# Designing a nanobody against a hemerythrin-like protein

Our target is a hemerythrin-like domain-containing protein from the unclassified Microgenomates group.

Target sequence: MDIFYDHIILIHEIHSEVEMLDVSEKDKKEMVQLIEETIHQRILHIILDHLHKDHHEEFLTRFQAAPQDGALLDFLKGKVADIEERIKEAAEEVKYELLKELRKHTSK

Starting nanobody, numbered sequentially rather than by an antibody scheme: DVQLVESGGGLVQPGGSLRLSCAASESSIAGYFMAWYRQGPGEQRELVAVINPDGSTVYADSVKGRFTISRDNAKNMVYLLMSNLRPEDTAVYYCNRILGNPWGQGTQVTVSS

The two are predicted to dock like this:
């Protein structure tokens, strides 16, 4: 699924790191899915935590209707000046923590 | 993959109440934004209510004050309590994670005199 903030997060780093692990292709797919889902939940949390509550319904309604719509990012930037940096930081934190945990239990 | 099964729909009179349930399996709902959606005849699916991982909620204006979304992470359940139902609430109701796929079969709610 294409999401309006995909260009901000570096999802390809996750795919590259997981591909290097000495595990089954099924396990690689599950690991990538887990990391991506975790990033998206964290980013939604960051957005709603910084966006004023009066805008939550409008954002969620538009997001559900067209998650890939770039106008969503413009809407958020108009309400939260540093939202792009917060999204990127959240994604990096999740990537770091989950890849660290995965490497502890698997390695090439 | 999470599997979500909606239930609790039915036929009610205007002003009546229903409680919808969403049973999740295969994966925990803890840590996820969960939502109820509805789709009327010939309409697009619309967001009804969202419950955040921390329990905070967001409602569509059309249902504020009448519907209550809740979750029980220990039972892996999400609920929608619907009160003071109106004919325009008639729809198939779906539960899902935000960004979730696929959709369940939904549960039909019909409000008719």
């Amino acid at each position: 699924m294409d999401i309006f903030y995909d260009h901000i997060i570096l999802i390809h780093e996750i795919h590259s790191e997981v591909e290097m692990l000495d595990v089954s292709e099924k396990d690689k797919k599950e690991m990538v899915q887990l990391i991506e889902e975790t990033i998206h939940q964290r980013i939604l949390h960051i957005i709603l935590d910084h966006l004023h509550k009066d805008h939550h319904e409008e954002f969620l309604t538009r997001f559900q209707a067209a998650p890939q719509d770039g106008a969503l990012l413009d809407f958020l930037k108009g309400k939260v000046a540093d939202i792009e940096e917060r999204i990127k930081e959240a994604a990096e934190e999740v990537k770091y923590e989950l890849l660290k945990e995965l490497r502890k239990h698997t390695s090439k | 993959d999470v599997q979500l099964v909606e239930s609790g729909g039915g036929l009610v009179q205007p002003g009546g109440s229903l409680r919808l349930s969403c049973a999740a399996s295969e994966s925990s709902i803890a840590g996820y934004f969960m939502a109820w959606y509805r789709q009327g005849p010939g309409e697009q699916r619309e967001l009804v209510a969202v419950i955040n991982p921390d329990g905070s909620t967001v409602y569509a204006d059309s249902v504020k004050g009448r519907f209550t979304i809740s979750r029980d992470n220990a039972k892996n359940m999400v609920y929608l309590l619907m009160s003071n139902l109106r004919p325009e609430d008639t729809a198939v109701y779906y539960c899902n994670r935000i960004l979730g796929n696929p959709w369940g079969q939904g549960t039909q709610v019909t409000v008719s005199s």

The structures and effects we follow are a model's predictions, plausible but unverified by experiment.

## 1. Position 33

We begin in the binder's CDR1 loop with phenylalanine 33 to isoleucine, and the modelled interaction gets much weaker. Phe33 rests against the target's Leu44, His45 and Leu48, while its backbone hydrogen-bonds to Gln41. With isoleucine, the model cannot place the binder reliably. A short, branched side chain probably covers this helical surface less well than a broad ring.

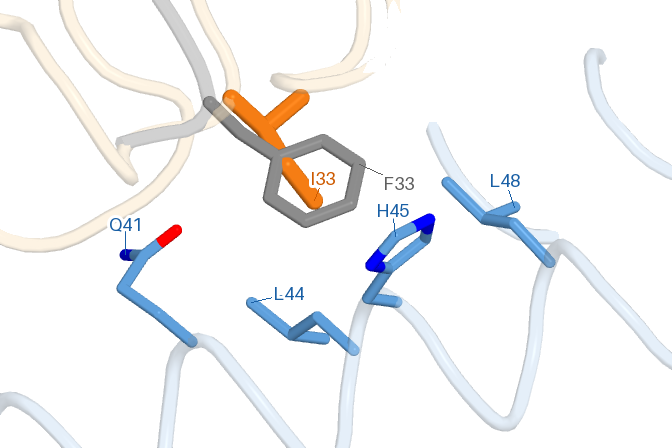
Phenylalanine 33 to isoleucine beside Gln41, Leu44, His45 and Leu48, with the old side chain gray, the new one orange and target residues blue. Throughout, dashed lines are the polar contacts of just the one model drawn; some don't hold up in repeat predictions, and the text doesn't count them.

## 2. Position 32

Next door, tyrosine 32 to glutamate weakens the modelled interaction. The tyrosine lies against the target's Gln41, whereas the variant has no dependable placement. Glutamate gives up the ring and brings negative charge toward the target's Glu37, and either could be costly.

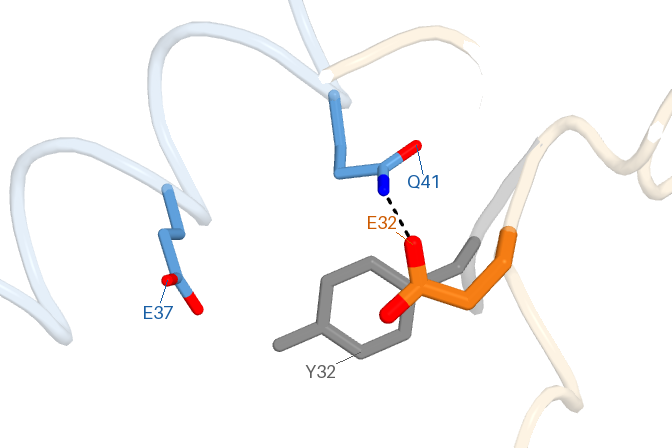
Tyrosine 32 to glutamate, with target Glu37 and Gln41.

## 3. Position 33

Now take phenylalanine 33 to leucine. The modelled interaction gets weaker, and the binder's position becomes uncertain. Leucine is hydrophobic, which should suit the target's Leu44 and Leu48, but in this background that seems insufficient to replace the ring.

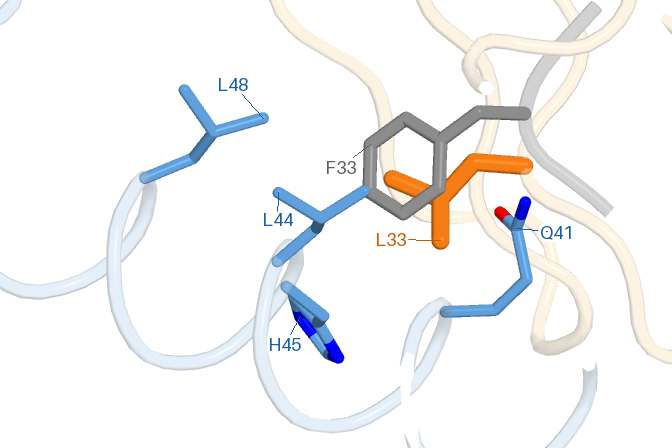
Phenylalanine 33 to leucine, with target Gln41, Leu44, His45 and Leu48.

## 4. Positions 31, 33, 98 and 101

This step combines glycine 31 to asparagine, phenylalanine 33 to arginine, isoleucine 98 to leucine and asparagine 101 to glutamine. The modelled interaction is far weaker, with no trustworthy arrangement to inspect. The binder's Gly31 and Asn101 only graze the target, but Phe33 and Ile98 both touch its Leu44, and Ile98 also meets Phe63. Disturbing this hydrophobic center is a plausible cause, though we cannot single out one substitution.

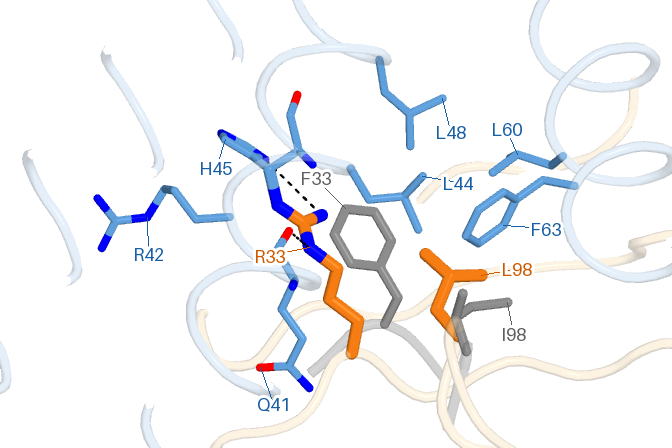
Phenylalanine 33 to arginine and isoleucine 98 to leucine, with target residues including Leu44, His45, Leu48 and Phe63.

## 5. Positions 31, 33, 52 and 99

Here we have glycine 31 to arginine, phenylalanine 33 to methionine, asparagine 52 to leucine and leucine 99 to methionine. The modelled interaction stays about the same, and we keep the parent sequence, our best design so far.

Met33 preserves the phenylalanine's contacts, and Arg31 only brushes the target. In CDR2, Leu52 settles against the target's His45 and Leu48, where asparagine hardly reached. In CDR3, Met99 adds the target's Ile3 and His40 to the existing Met1 and Phe63 contacts. Gains and losses may be cancelling.

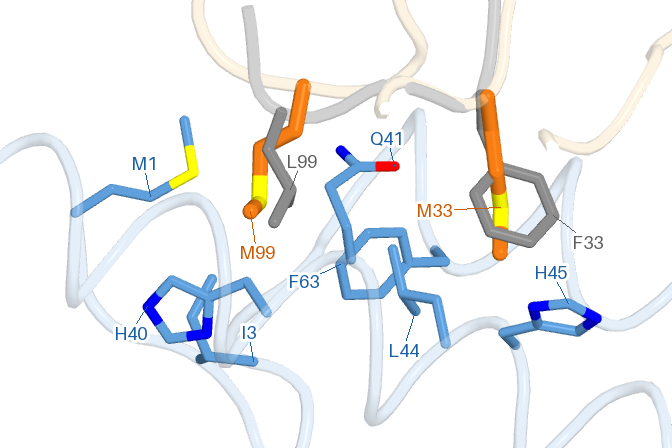
Leucine 99 to methionine and phenylalanine 33 to methionine, with target residues including Met1, Ile3, His40, Leu44 and Phe63.

## 6. Position 33

With phenylalanine 33 to aspartate, the modelled interaction weakens sharply. The model no longer finds a convincing fit. A small, charged group is probably a poor substitute for a ring against the target's Leu44 and Leu48, since burying it means stripping away water.

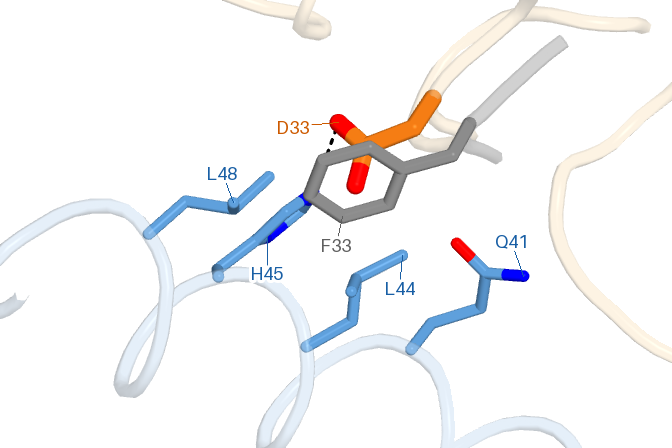
Phenylalanine 33 to aspartate, with target Gln41, Leu44, His45 and Leu48.

## 7. Position 33

What about phenylalanine 33 to methionine alone? The modelled interaction gets weaker, and the placement is unreliable. Methionine maintained the contacts around the target's Leu44 in step 5, so its companions there apparently compensated for the missing ring.

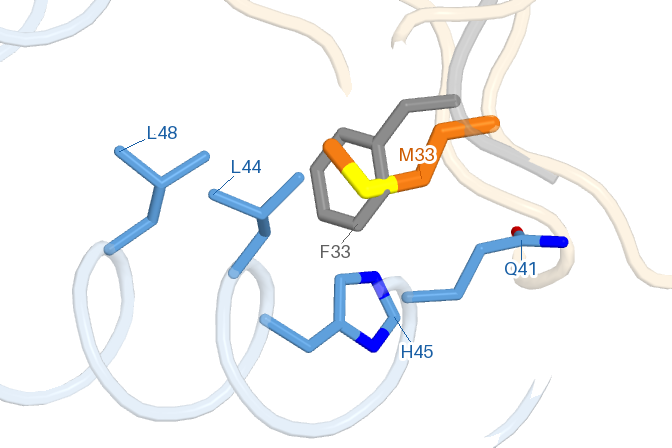
Phenylalanine 33 to methionine, with target Gln41, Leu44, His45 and Leu48.

## 8. Positions 33 and 97

We pair phenylalanine 33 to leucine with arginine 97 to tyrosine in CDR3. The modelled interaction gets stronger, and this becomes the parent sequence.

Arg97's salt bridge to the target's Glu37 gives way to a tyrosine that both hydrogen-bonds to that residue and lies against it. Leu33 touches the target's Gln41, Leu44 and His45 but loses Leu48. Elsewhere, the binder's Lys64 gains a salt bridge to Glu57, and its Ile98 gains a backbone hydrogen bond to Gln41 and contact with Gln64. Since Leu33 alone was unfavorable, Tyr97 makes the difference in this background, perhaps by reseating the binder.

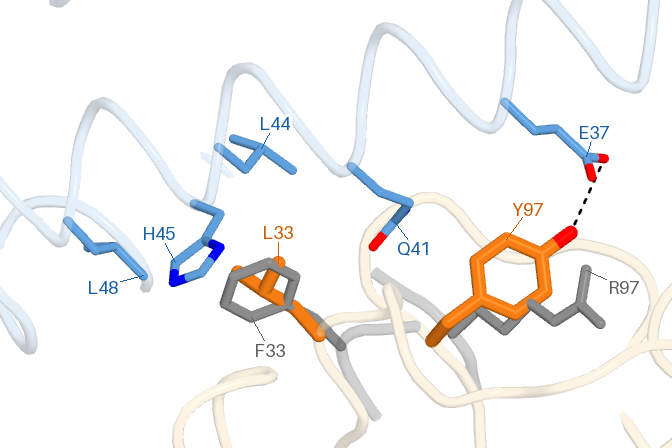
Phenylalanine 33 to leucine and arginine 97 to tyrosine, with target Glu37, Gln41, Leu44, His45 and Leu48.

## 9. Position 32

Changing tyrosine 32 to alanine makes the modelled interaction much weaker. The ring that lay on the target's Gln41 is gone, and no clear binding geometry emerges. Alanine adds no charge, so this result and step 2 together suggest that the tyrosine itself matters.

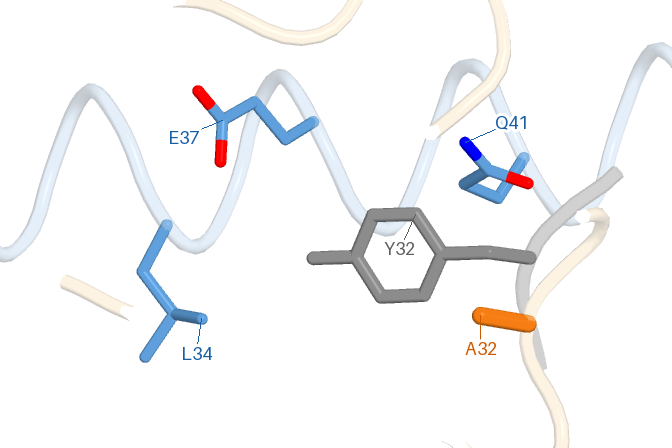
Tyrosine 32 to alanine, with target Leu34, Glu37 and Gln41.

## 10. Positions 54 and 98

Next come aspartate 54 to phenylalanine and isoleucine 98 to leucine. The modelled interaction is far weaker, and the docking is uncertain. Removing the binder's Asp54 should relieve repulsion from the target's Asp49, but the pair also alters a side chain touching the target's Leu44, Phe63 and Gln64. This step alone cannot separate the effects.

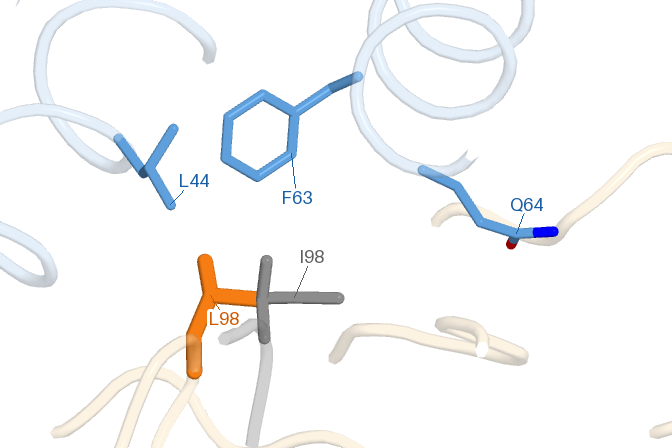
Isoleucine 98 to leucine, with target Leu44, Phe63 and Gln64.

## 11. Position 98

On its own, isoleucine 98 to leucine greatly weakens the modelled interaction. The binder again lacks a reliable position, so this substitution could suffice to explain step 10. The two residues are isomers, but isoleucine branches closer to the backbone. That shape may fit against the target's Leu44 and Phe63, or support the loop's backbone hydrogen bond to Gln41.

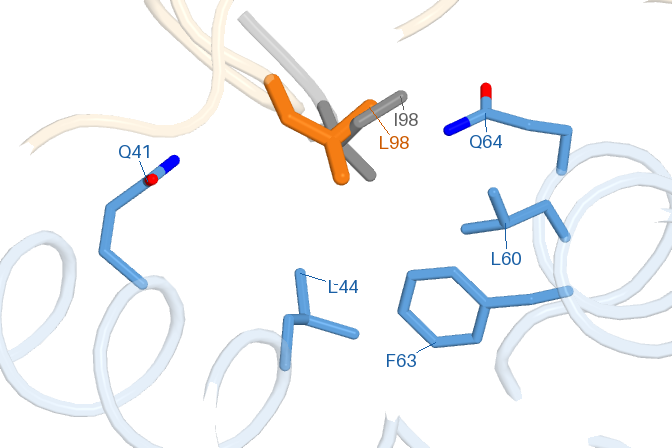
Isoleucine 98 to leucine, with target Gln41, Leu44, Leu60, Phe63 and Gln64.

## 12. Position 58

In CDR2, valine 58 to threonine strengthens the modelled interaction, and we carry it forward. Threonine keeps valine's contacts with the target's His56, Glu57 and Leu60, while the binder's neighboring Thr57 gains a backbone hydrogen bond to the target's Lys53. Exchanging a methyl for a hydroxyl preserves the shape and probably suits this partly polar surface.

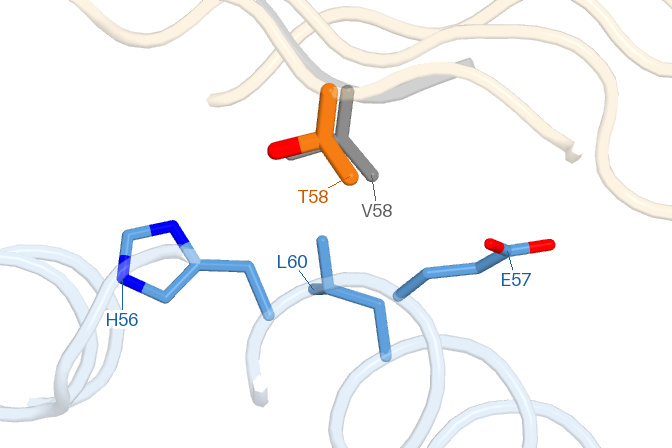
Valine 58 to threonine, with target His56, Glu57 and Leu60.

## 13. Positions 33, 56, 59 and 97

This step brings leucine 33 to phenylalanine, serine 56 to aspartate, tyrosine 59 to glycine and tyrosine 97 to arginine. The modelled interaction gets stronger, and all four enter the parent sequence, undoing step 8.

Phe33 regains the target's Leu48, although Arg97 now only skims Glu37. The binder's Leu99 gains packing and a backbone hydrogen bond with the target's Gln64 while leaving Ile3 and His40, and Ile98 loses its bond to Gln41. Asp56 makes no lasting contact, and Gly59 scarcely reaches the target's Glu57. These mixed changes do not tell us which substitution helps.

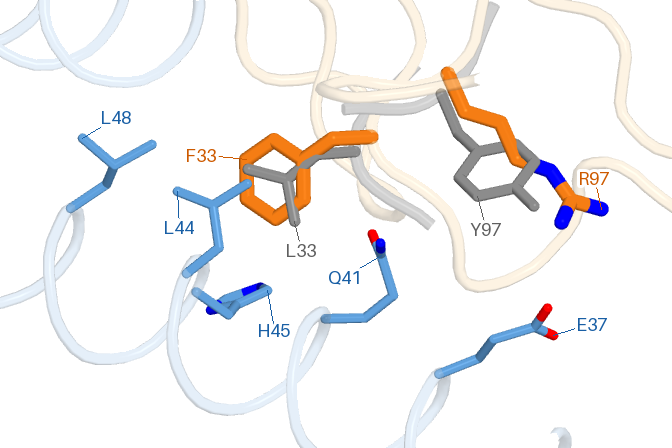
Leucine 33 to phenylalanine and tyrosine 97 to arginine, with target Glu37, Gln41, Leu44, His45 and Leu48.

## 14. Positions 32 and 99

Take tyrosine 32 to proline together with leucine 99 to tyrosine. The modelled interaction becomes much weaker. Proline loses Tyr32's hydrogen bond to the target's Glu37 and most of its contact with Gln41. Tyr99 retains the target's Met1 and Phe63 but trades Gln64 and Pro67 for Ile3 and His40. Some CDR2 contacts also disappear. Losing Tyr32 fits the earlier pattern, though either substitution could contribute.

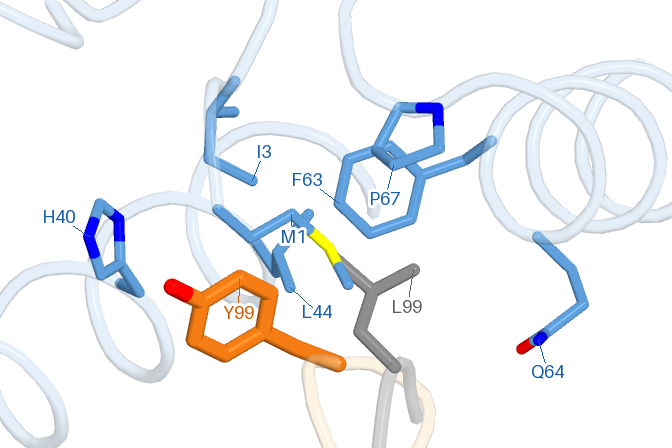
Leucine 99 to tyrosine, with target residues including Met1, Ile3, His40, Phe63, Gln64 and Pro67.

## 15. Position 52

With asparagine 52 to phenylalanine, the modelled interaction grows stronger, giving us a new parent sequence. Asparagine only grazes the target's His45, whereas the ring lies against both His45 and Leu48, probably extending the hydrophobic patch that the binder's Phe33 covers. The binder's Thr58 also gains a hydrogen bond to His56. These gains apparently outweigh the lost contacts of the binder's Pro53 and Asp54 with His45, and of Thr58 with Glu57.

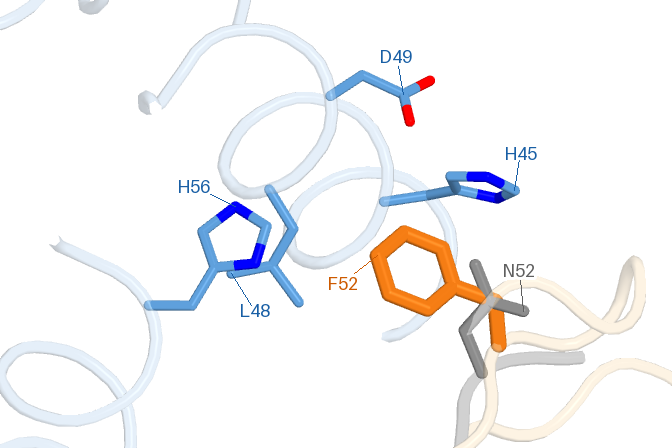
Asparagine 52 to phenylalanine, with target His45, Leu48, Asp49 and His56.

## 16. Positions 33, 54, 99 and 101

We combine phenylalanine 33 to leucine, aspartate 54 to tryptophan, leucine 99 to tyrosine and asparagine 101 to aspartate. The result is a far weaker modelled interaction.

Leu33 keeps the ring's partners, while Trp54 and Asp101 offer little or no contact. Tyr99 leaves the target's Met1, Gln64 and Pro67 for His40, Gln41, Leu44 and the backbone of Glu37, retaining Phe63. The binder's Arg97, Ile98 and Trp103 gain contacts, but its Tyr37 loses a hydrogen bond to the target's Gln64. This suggests a less favorable seating of CDR3, without isolating the cause.

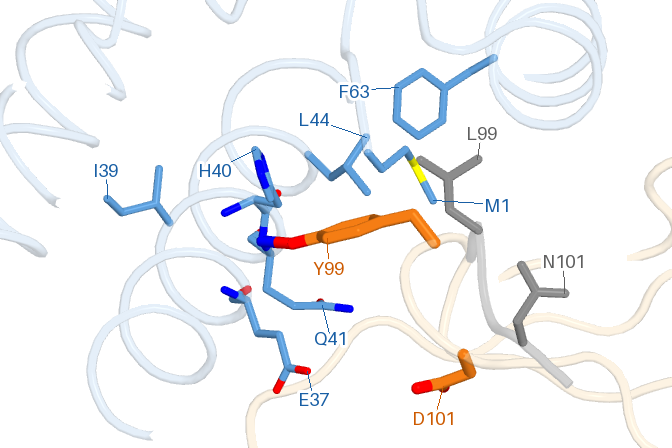
Leucine 99 to tyrosine and asparagine 101 to aspartate, with target residues including Met1, Glu37, His40, Gln41, Leu44 and Phe63.

## The resulting design

The best design comes from step 15. It differs from the start by Phe52, Asp56, Thr58 and Gly59, all in CDR2. Its modelled interaction is far stronger than the starting one, and the interface is confidently predicted.

Final sequence: DVQLVESGGGLVQPGGSLRLSCAASESSIAGYFMAWYRQGPGEQRELVAVIFPDGDTTGADSVKGRFTISRDNAKNMVYLLMSNLRPEDTAVYYCNRILGNPWGQGTQVTVSS

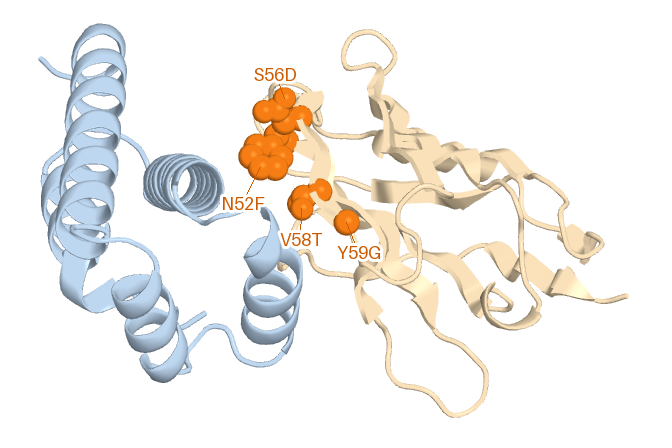
The whole final complex, with the target pale blue, the binder pale orange and side chains that differ from the start as orange spheres.

## What this target wants

The predictions favor broad hydrophobic cover over the target's Leu44, His45 and Leu48, supplied by the binder's Phe33 and Phe52. Leucine or methionine at 33 holds up only alongside other substitutions. Beside this patch, they favor isoleucine at binder position 98, against the target's Leu44 and Phe63. Leu99 extends the contact to the target's Met1, Gln64 and Pro67.

At the polar edges, the predictions favor the binder's Tyr32, offering a ring to Gln41 and a hydrogen bond to Glu37, and its small, polar Thr58 beside His56. The binder's Leu47 and Val50 cover the target's Leu60, and its Tyr37 bonds to Gln64, although none of these three is varied here. Asp56 and Gly59 arrive in a group, so their individual value is unknown.

The predictions argue against removing the binder's Tyr32, putting charge or isoleucine at 33, and exchanging Ile98 even for leucine. Tyrosine at 99 also deserves caution, though it appears only in combinations. Overall, they favor preserving the close fit of CDR1 and CDR3 while adding hydrophobic contact and hydrogen bonds through CDR2.